User: The target is a TlpA family protein disulfide reductase from Burkholderiales, possibly a single domain: MGAAWAWWRLQPHAAEAAHQGGGVFFDLAFETPAGEVLAAADFRGQPLLLNFWATWCPPCIAELPLLNAFFAEQRARGWQVLGLAVDQTPAVRRFLERSPVDFPIGMAGLKGTDLSRSLGNLAGGLPFTVVFSADGRVVHRKMGQIKPEDLRDWVAKPG

The starting design is a 64-residue minibinder: SDEEEFYKALEEMEENGDDIYEIYEYAQKALQKALDKEDYEKAEKLMNVMGKFFEEYYEKNYDQ

Backbone model:
Amino acid sequence: MGAAWAWWRLQPHAAEAAHQGGGVFFDLAFETPAGEVLAAADFRGQPLLLNFWATWCPPCIAELPLLNAFFAEQRARGWQVLGLAVDQTPAVRRFLERSPVDFPIGMAGLKGTDLSRSLGNLAGGLPFTVVFSADGRVVHRKMGQIKPEDLRDWVAKPG
Amino acid sequence: SDEEEFYKALEEMEENGDDIYEIYEYAQKALQKALDKEDYEKAEKLMNVMGKFFEEYYEKNYDQ
């Protein structure tokens, strides 16, 4: 029973469905750095910017202020931001104590690399960003560091 | 150990004047090789070394 459920997550059909529809993502749950449950289903119904990052990823850290400003500016229009850390909980807790963000953070750990690939991160690197429309479709992807023009474009084309 | 060798490679890059993004690109390639081989034990060890190195890098270069 244990290994079989992990195997189905790597099936081409699951990756293709997540790449095109994103529906499998919203069935997942994560833990916050504090150990609380963070259900992806709670992000249904409004646009979501999903950012894969890590404390060991310099370009990820460099873009966090831009993402935090985006969240502050766009939350009243319904935009959500979720950071998924491909990292270990103690490192993320130490980092966030010194450099907090206002948007939610979930712990993805090593499985976060597999999840990012299932969402279309075929190169496998960080940072990686996915934008879901309000109805849960993947409408944009960005491999590499986000620029302000990316965010402007995504707000203009929310799907 | 492989972990010690990996850490030393990153230290050598820093000592040779490579910037932090060049060091990251090297480290990320090594991590991606382990993941491509589904060697998750090695991938976790490399990630731990990267975490230690970059946390120390930031403490040395940005905490004064």

Where do they meet?

Advisor: The binder's second and third helices cover the target's Trp56, Cys57, Pro58 and Pro59, reaching Leu110, Thr113 and Arg117 on one side and Ile61 and Arg94 on the other. Structures and the effects of changes all come from computer prediction, not measurement. Each variant is compared with the template, the best design so far.

User: In helix 2, the binder's Leu35 rests on the target's Thr113. What does p.Leu35Ile do?

Advisor: Predicted binding is greatly improved, and this becomes the template. Ile35 touches both Thr113 and Leu110, and the binder's Ala43 also meets Leu110. Branching nearer the backbone probably suits this patch.

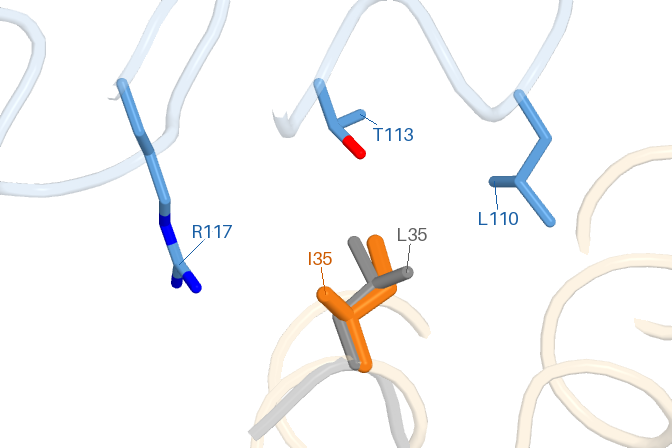
The change p.Leu35Ile near target Leu110, Thr113 and Arg117, with the old side chain gray, the new orange and target residues blue. The close-ups each come from a single predicted structure, whose polar contacts are dashed; the discussion ignores those that don't recur across predictions.

User: The binder's Leu31 lies against the target's Trp56. What about p.Leu31Glu?

Advisor: It scores far below the template and is dropped. No reliable binding arrangement emerges, perhaps because a charged group replaces a hydrophobic contact with the ring.

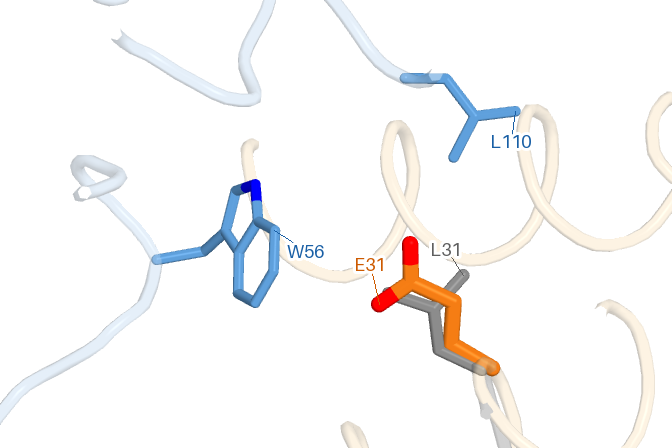
The change p.Leu31Glu, laid onto the template's pose, near target Trp56 and Leu110.

User: Met47, in binder helix 3, touches target Trp56, Val86, Asp87, Gln88 and Leu110. And p.Met47Val?

Advisor: Predicted binding is sharply reduced, so methionine stays. Val47 keeps only Trp56 and Leu110, and is apparently too short to reach the target's Val86–Gln88 loop.

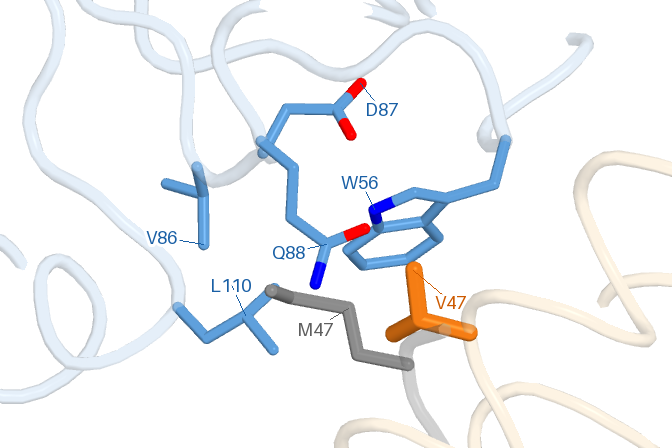
The change p.Met47Val beside target Trp56, Val86, Asp87, Gln88 and Leu110.

User: The binder's Tyr21 sits on target Pro58 and Pro59. How does p.Tyr21Phe fare?

Advisor: It scores well below the template and is set aside. Phe21 still meets both prolines, though the distant salt bridge from binder Asp36 to target Arg117 disappears. The local contacts don't explain why losing a hydroxyl costs so much.

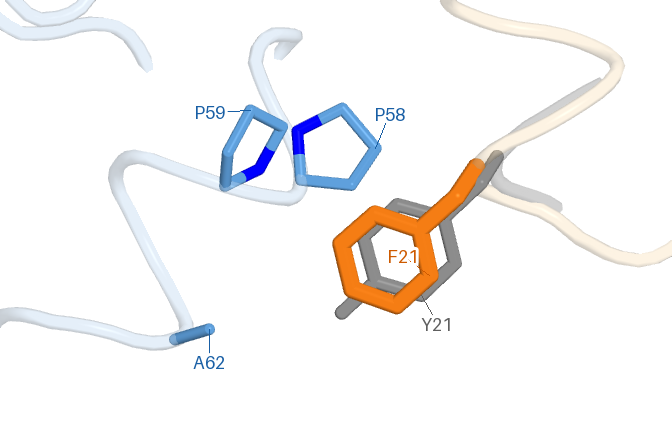
The change p.Tyr21Phe beside target Pro58, Pro59 and Ala62.

User: What about p.Glu55Met, where the binder's glutamate forms a salt bridge with target Arg94?

Advisor: Predicted binding is reduced, and glutamate stays. Met55 contacts the target's Thr55, Arg94 and Phe95, but that packing seemingly cannot make up for the lost charge pair.

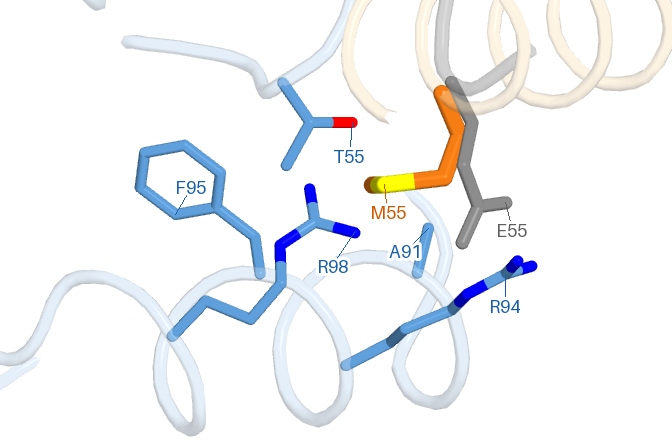
The change p.Glu55Met among target Thr55, Ala91, Arg94, Phe95 and Arg98.

User: The binder's Asn48 hydrogen-bonds to target Gln88. What comes of p.Asn48His?

Advisor: Predicted binding is essentially unchanged, as is the template. His48 preserves the hydrogen bond and adds some packing on Gln88, so one polar side chain seems to stand in for another.

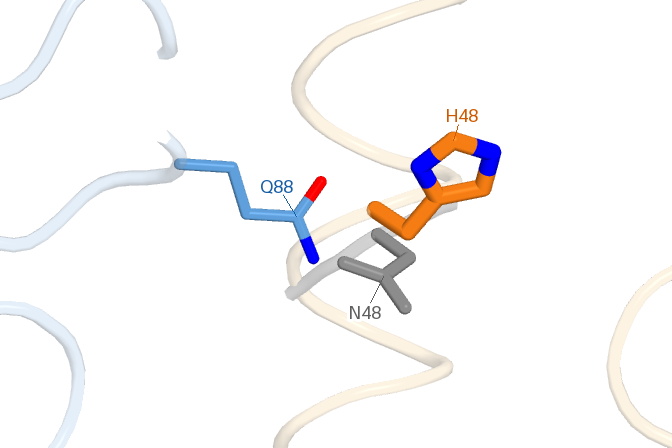
The change p.Asn48His next to target Gln88.

User: The binder's Tyr58 only grazes target Thr55, Pro58 and Ile61. What does p.Tyr58Arg do?

Advisor: It scores above the template and replaces it. Arg58 hydrogen-bonds to the backbone of Thr55 and lies against Ile61 and Phe95. Its long, flexible chain probably supplies packing while placing a polar tip where the rigid ring could not.

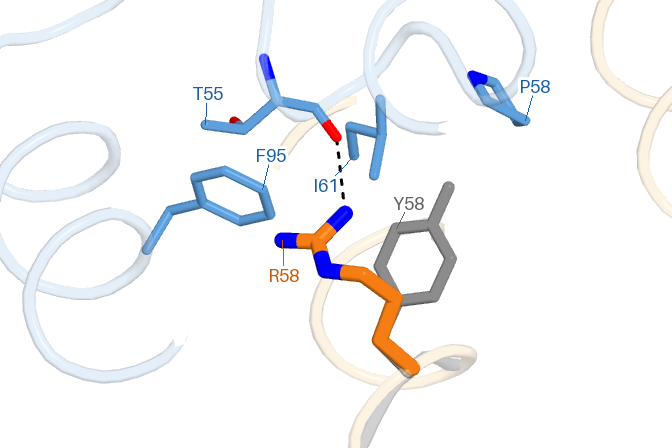
The change p.Tyr58Arg among target Thr55, Pro58, Ile61 and Phe95.

User: Back at the binder's Leu31, on target Trp56, how about p.Leu31Val?

Advisor: Predicted binding is much reduced, so leucine remains. Val31 makes no consistent target contact, and the binder's Arg58 loses its backbone hydrogen bond. Taken with the glutamate variant, this suggests the position needs both hydrophobic character and reach.

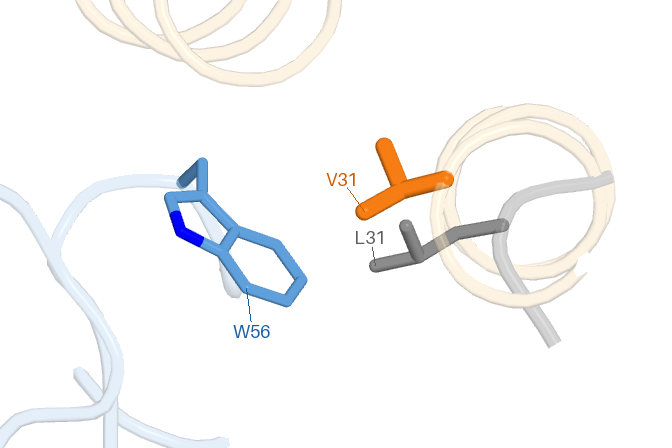
The change p.Leu31Val next to target Trp56.

User: The binder's Gly51 has only slight contact with target Trp56. And p.Gly51Met?

Advisor: This variant scores far below the template and is discarded. Met51 reaches Trp56 and Gln88, but binder Ile35 loses Thr113, Ala43 loses Leu110 and Met47 loses Asp87. The added bulk may keep the helices from settling closely.

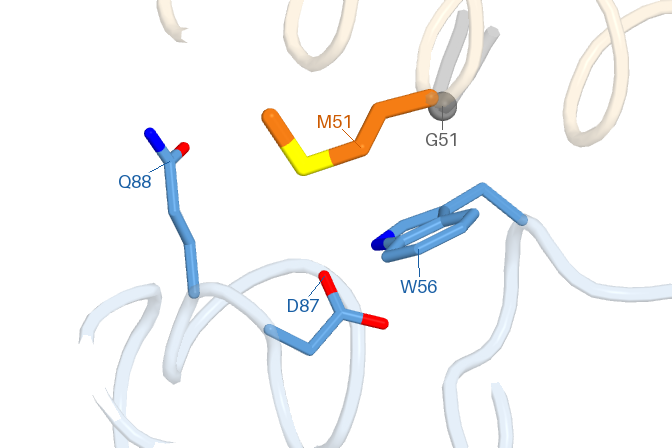
The change p.Gly51Met beside target Trp56, Asp87 and Gln88.

User: The binder's Tyr24 covers target Trp56 through Pro59 and hydrogen-bonds to the Leu126 backbone. What about p.Tyr24Phe?

Advisor: Predicted binding is improved, giving a new template. Phe24 retains the packing on all four residues, and the binder's Gln28 now bonds to the Leu126 backbone. The ring appears to be what matters, with glutamine taking over the hydroxyl's role.

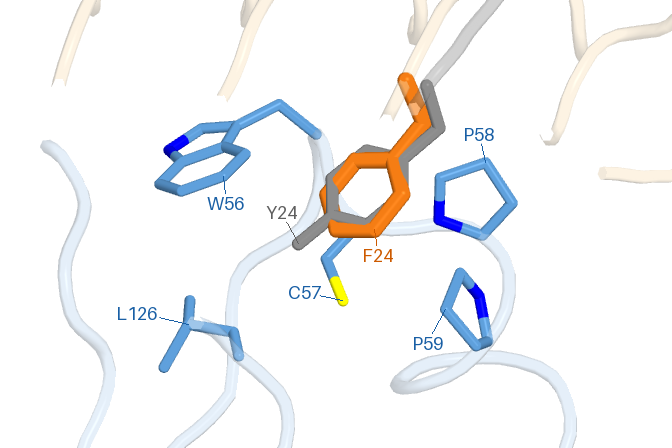
The change p.Tyr24Phe beside target Trp56, Cys57, Pro58, Pro59 and Leu126.

User: What happens with p.Tyr21Asp, at the binder tyrosine resting on target Pro58 and Pro59?

Advisor: It falls far below the template, and tyrosine stays. Asp21 has no lasting contact with the target. A short, charged side chain is probably poor cover for prolines, although phenylalanine's result suggests that a ring alone is not enough either.

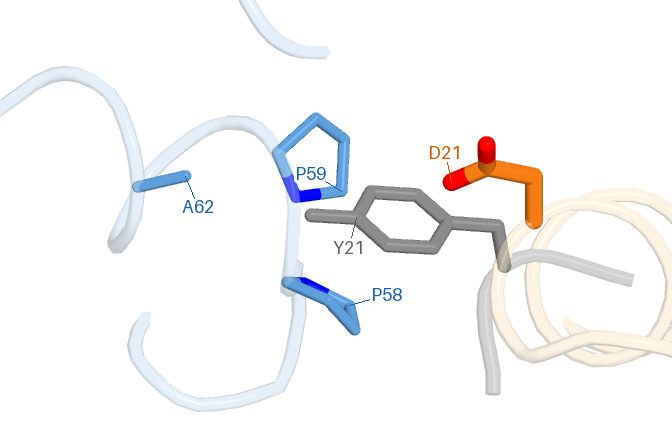
The change p.Tyr21Asp near target Pro58, Pro59 and Ala62.

User: The binder's Met47 now touches target Trp56, Asp87 and Leu110. How does p.Met47Leu compare?

Advisor: It scores about level with the template and is not adopted. Leu47 keeps those three partners and adds Gln88. Unlike valine, leucine seems long enough to span the gap.

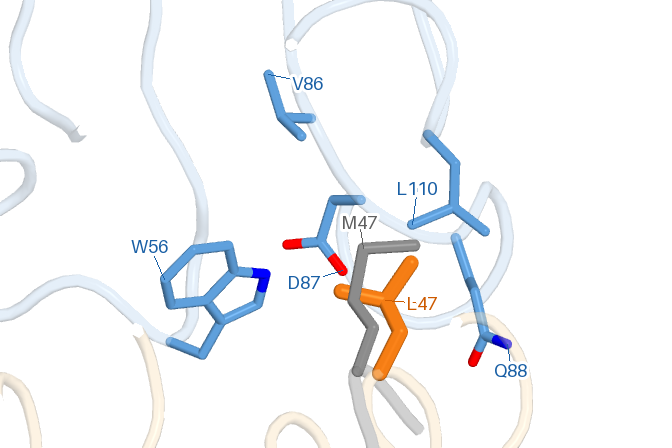
The change p.Met47Leu among target Trp56, Val86, Asp87, Gln88 and Leu110.

User: And p.Ala43Phe, where the binder's alanine contacts target Leu110?

Advisor: Predicted binding is reduced, so alanine is retained. Phe43 still meets Leu110, but the binder's Ile35 and Tyr40 no longer do. The large ring likely crowds out its neighbors.

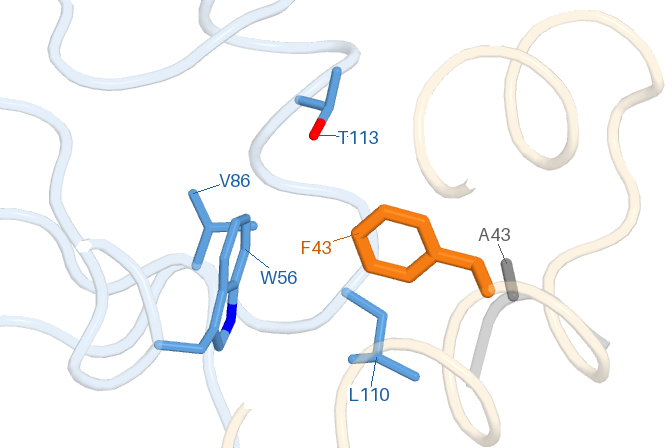
The change p.Ala43Phe near target Trp56, Val86, Leu110 and Thr113.

User: The binder's Phe54 lies against target Trp56 and Pro58. What does p.Phe54Arg do?

Advisor: The variant scores far below the template and is not kept. Arg54 touches the same pair, but the binder's Arg58 loses its Thr55 hydrogen bond and Ile61 contact. A charge probably suits this nonpolar surface poorly and may unsettle the nearby arginine.

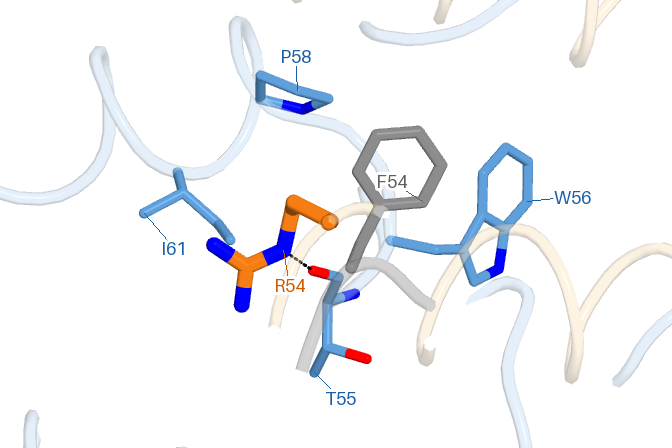
The change p.Phe54Arg beside target Thr55, Trp56, Pro58 and Ile61.

User: What about p.Met47Phe, at the binder methionine bridging target Trp56, Asp87 and Leu110?

Advisor: Predicted binding is strongly reduced, and methionine remains. The binder shifts, with Phe47 contacting Trp56, Val86, Thr113 and Leu126. Binder Leu31 leaves Trp56, and Ile35 leaves Leu110 and Thr113. The ring seems too bulky for the original arrangement.

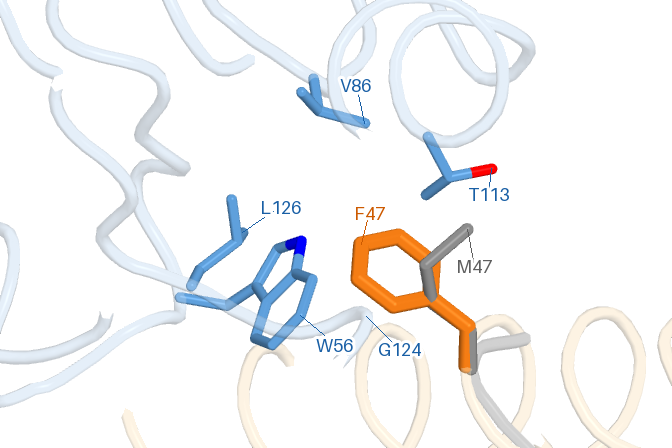
The change p.Met47Phe, with the old binder laid onto the new pose, near target Trp56, Val86, Thr113, Gly124 and Leu126.

User: In this template, the binder's Asn48 just brushes target Gln88. And p.Asn48Ser?

Advisor: Predicted binding hardly moves, so asparagine stays. Ser48 likewise makes only marginal contact with Gln88. Together with histidine, it suggests a position tolerant of different polar residues.

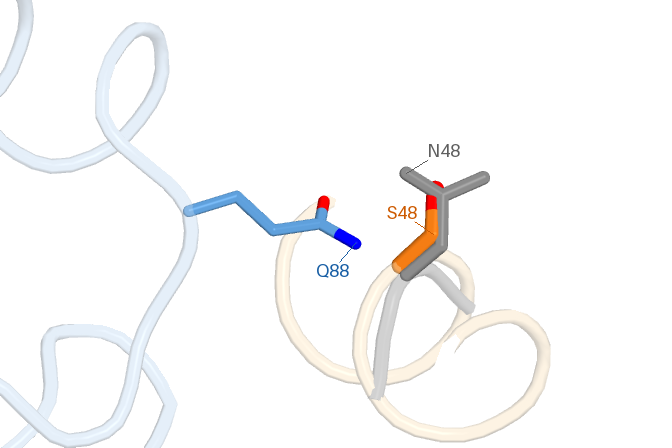
The change p.Asn48Ser next to target Gln88.

User: The binder's Ile20 rests on target Pro58. How does p.Ile20Leu fare?

Advisor: It scores about the same as the template, which keeps isoleucine. Leu20 also contacts Pro58, so either hydrophobic shape appears to serve.

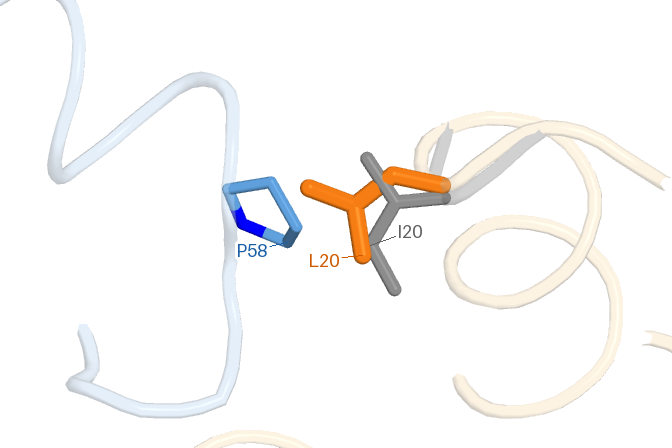
The change p.Ile20Leu next to target Pro58.

User: Which design comes out best overall?

Advisor: The one carrying p.Leu35Ile, p.Tyr58Arg and p.Tyr24Phe, which scores far above the start and has a confidently predicted interface: SDEEEFYKALEEMEENGDDIYEIFEYAQKALQKAIDKEDYEKAEKLMNVMGKFFEEYREKNYDQ

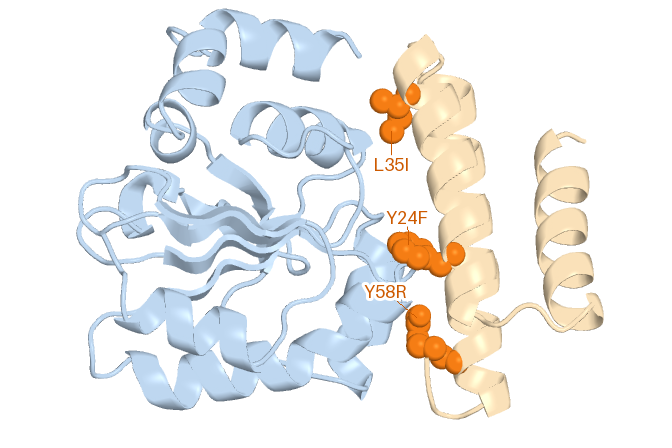
The final complex, with the target pale blue, the binder pale orange and the changed side chains as orange spheres.

User: So what does this target want from a binder?

Advisor: The predictions favor a close hydrophobic cover over the target's Trp56 through Pro59, made from the binder's Phe24, Leu31, Met47, Met50 and Phe54. Tyr21 and isoleucine or leucine at binder position 20 complete the cover over the prolines. Position 47 suits a medium-length hydrophobic side chain, methionine or leucine. Against the target's Leu110 and Thr113, isoleucine is preferred at binder position 35, with a small alanine at 43.

Around that core, the favored design pairs binder Asp36 with target Arg117 and binder Glu55 with target Arg94. The binder's Gln28 and Arg58 hydrogen-bond to the target backbone at Leu126 and Thr55, while position 48 accepts several polar residues.

On the binder, the predictions argue against charges at 21, 31 or 54, short valines at 31 or 47, and added bulk at 43, 47 or 51. They also disfavor removing the charge of Glu55 or the hydroxyl of Tyr21, even though Tyr24 does better without its own.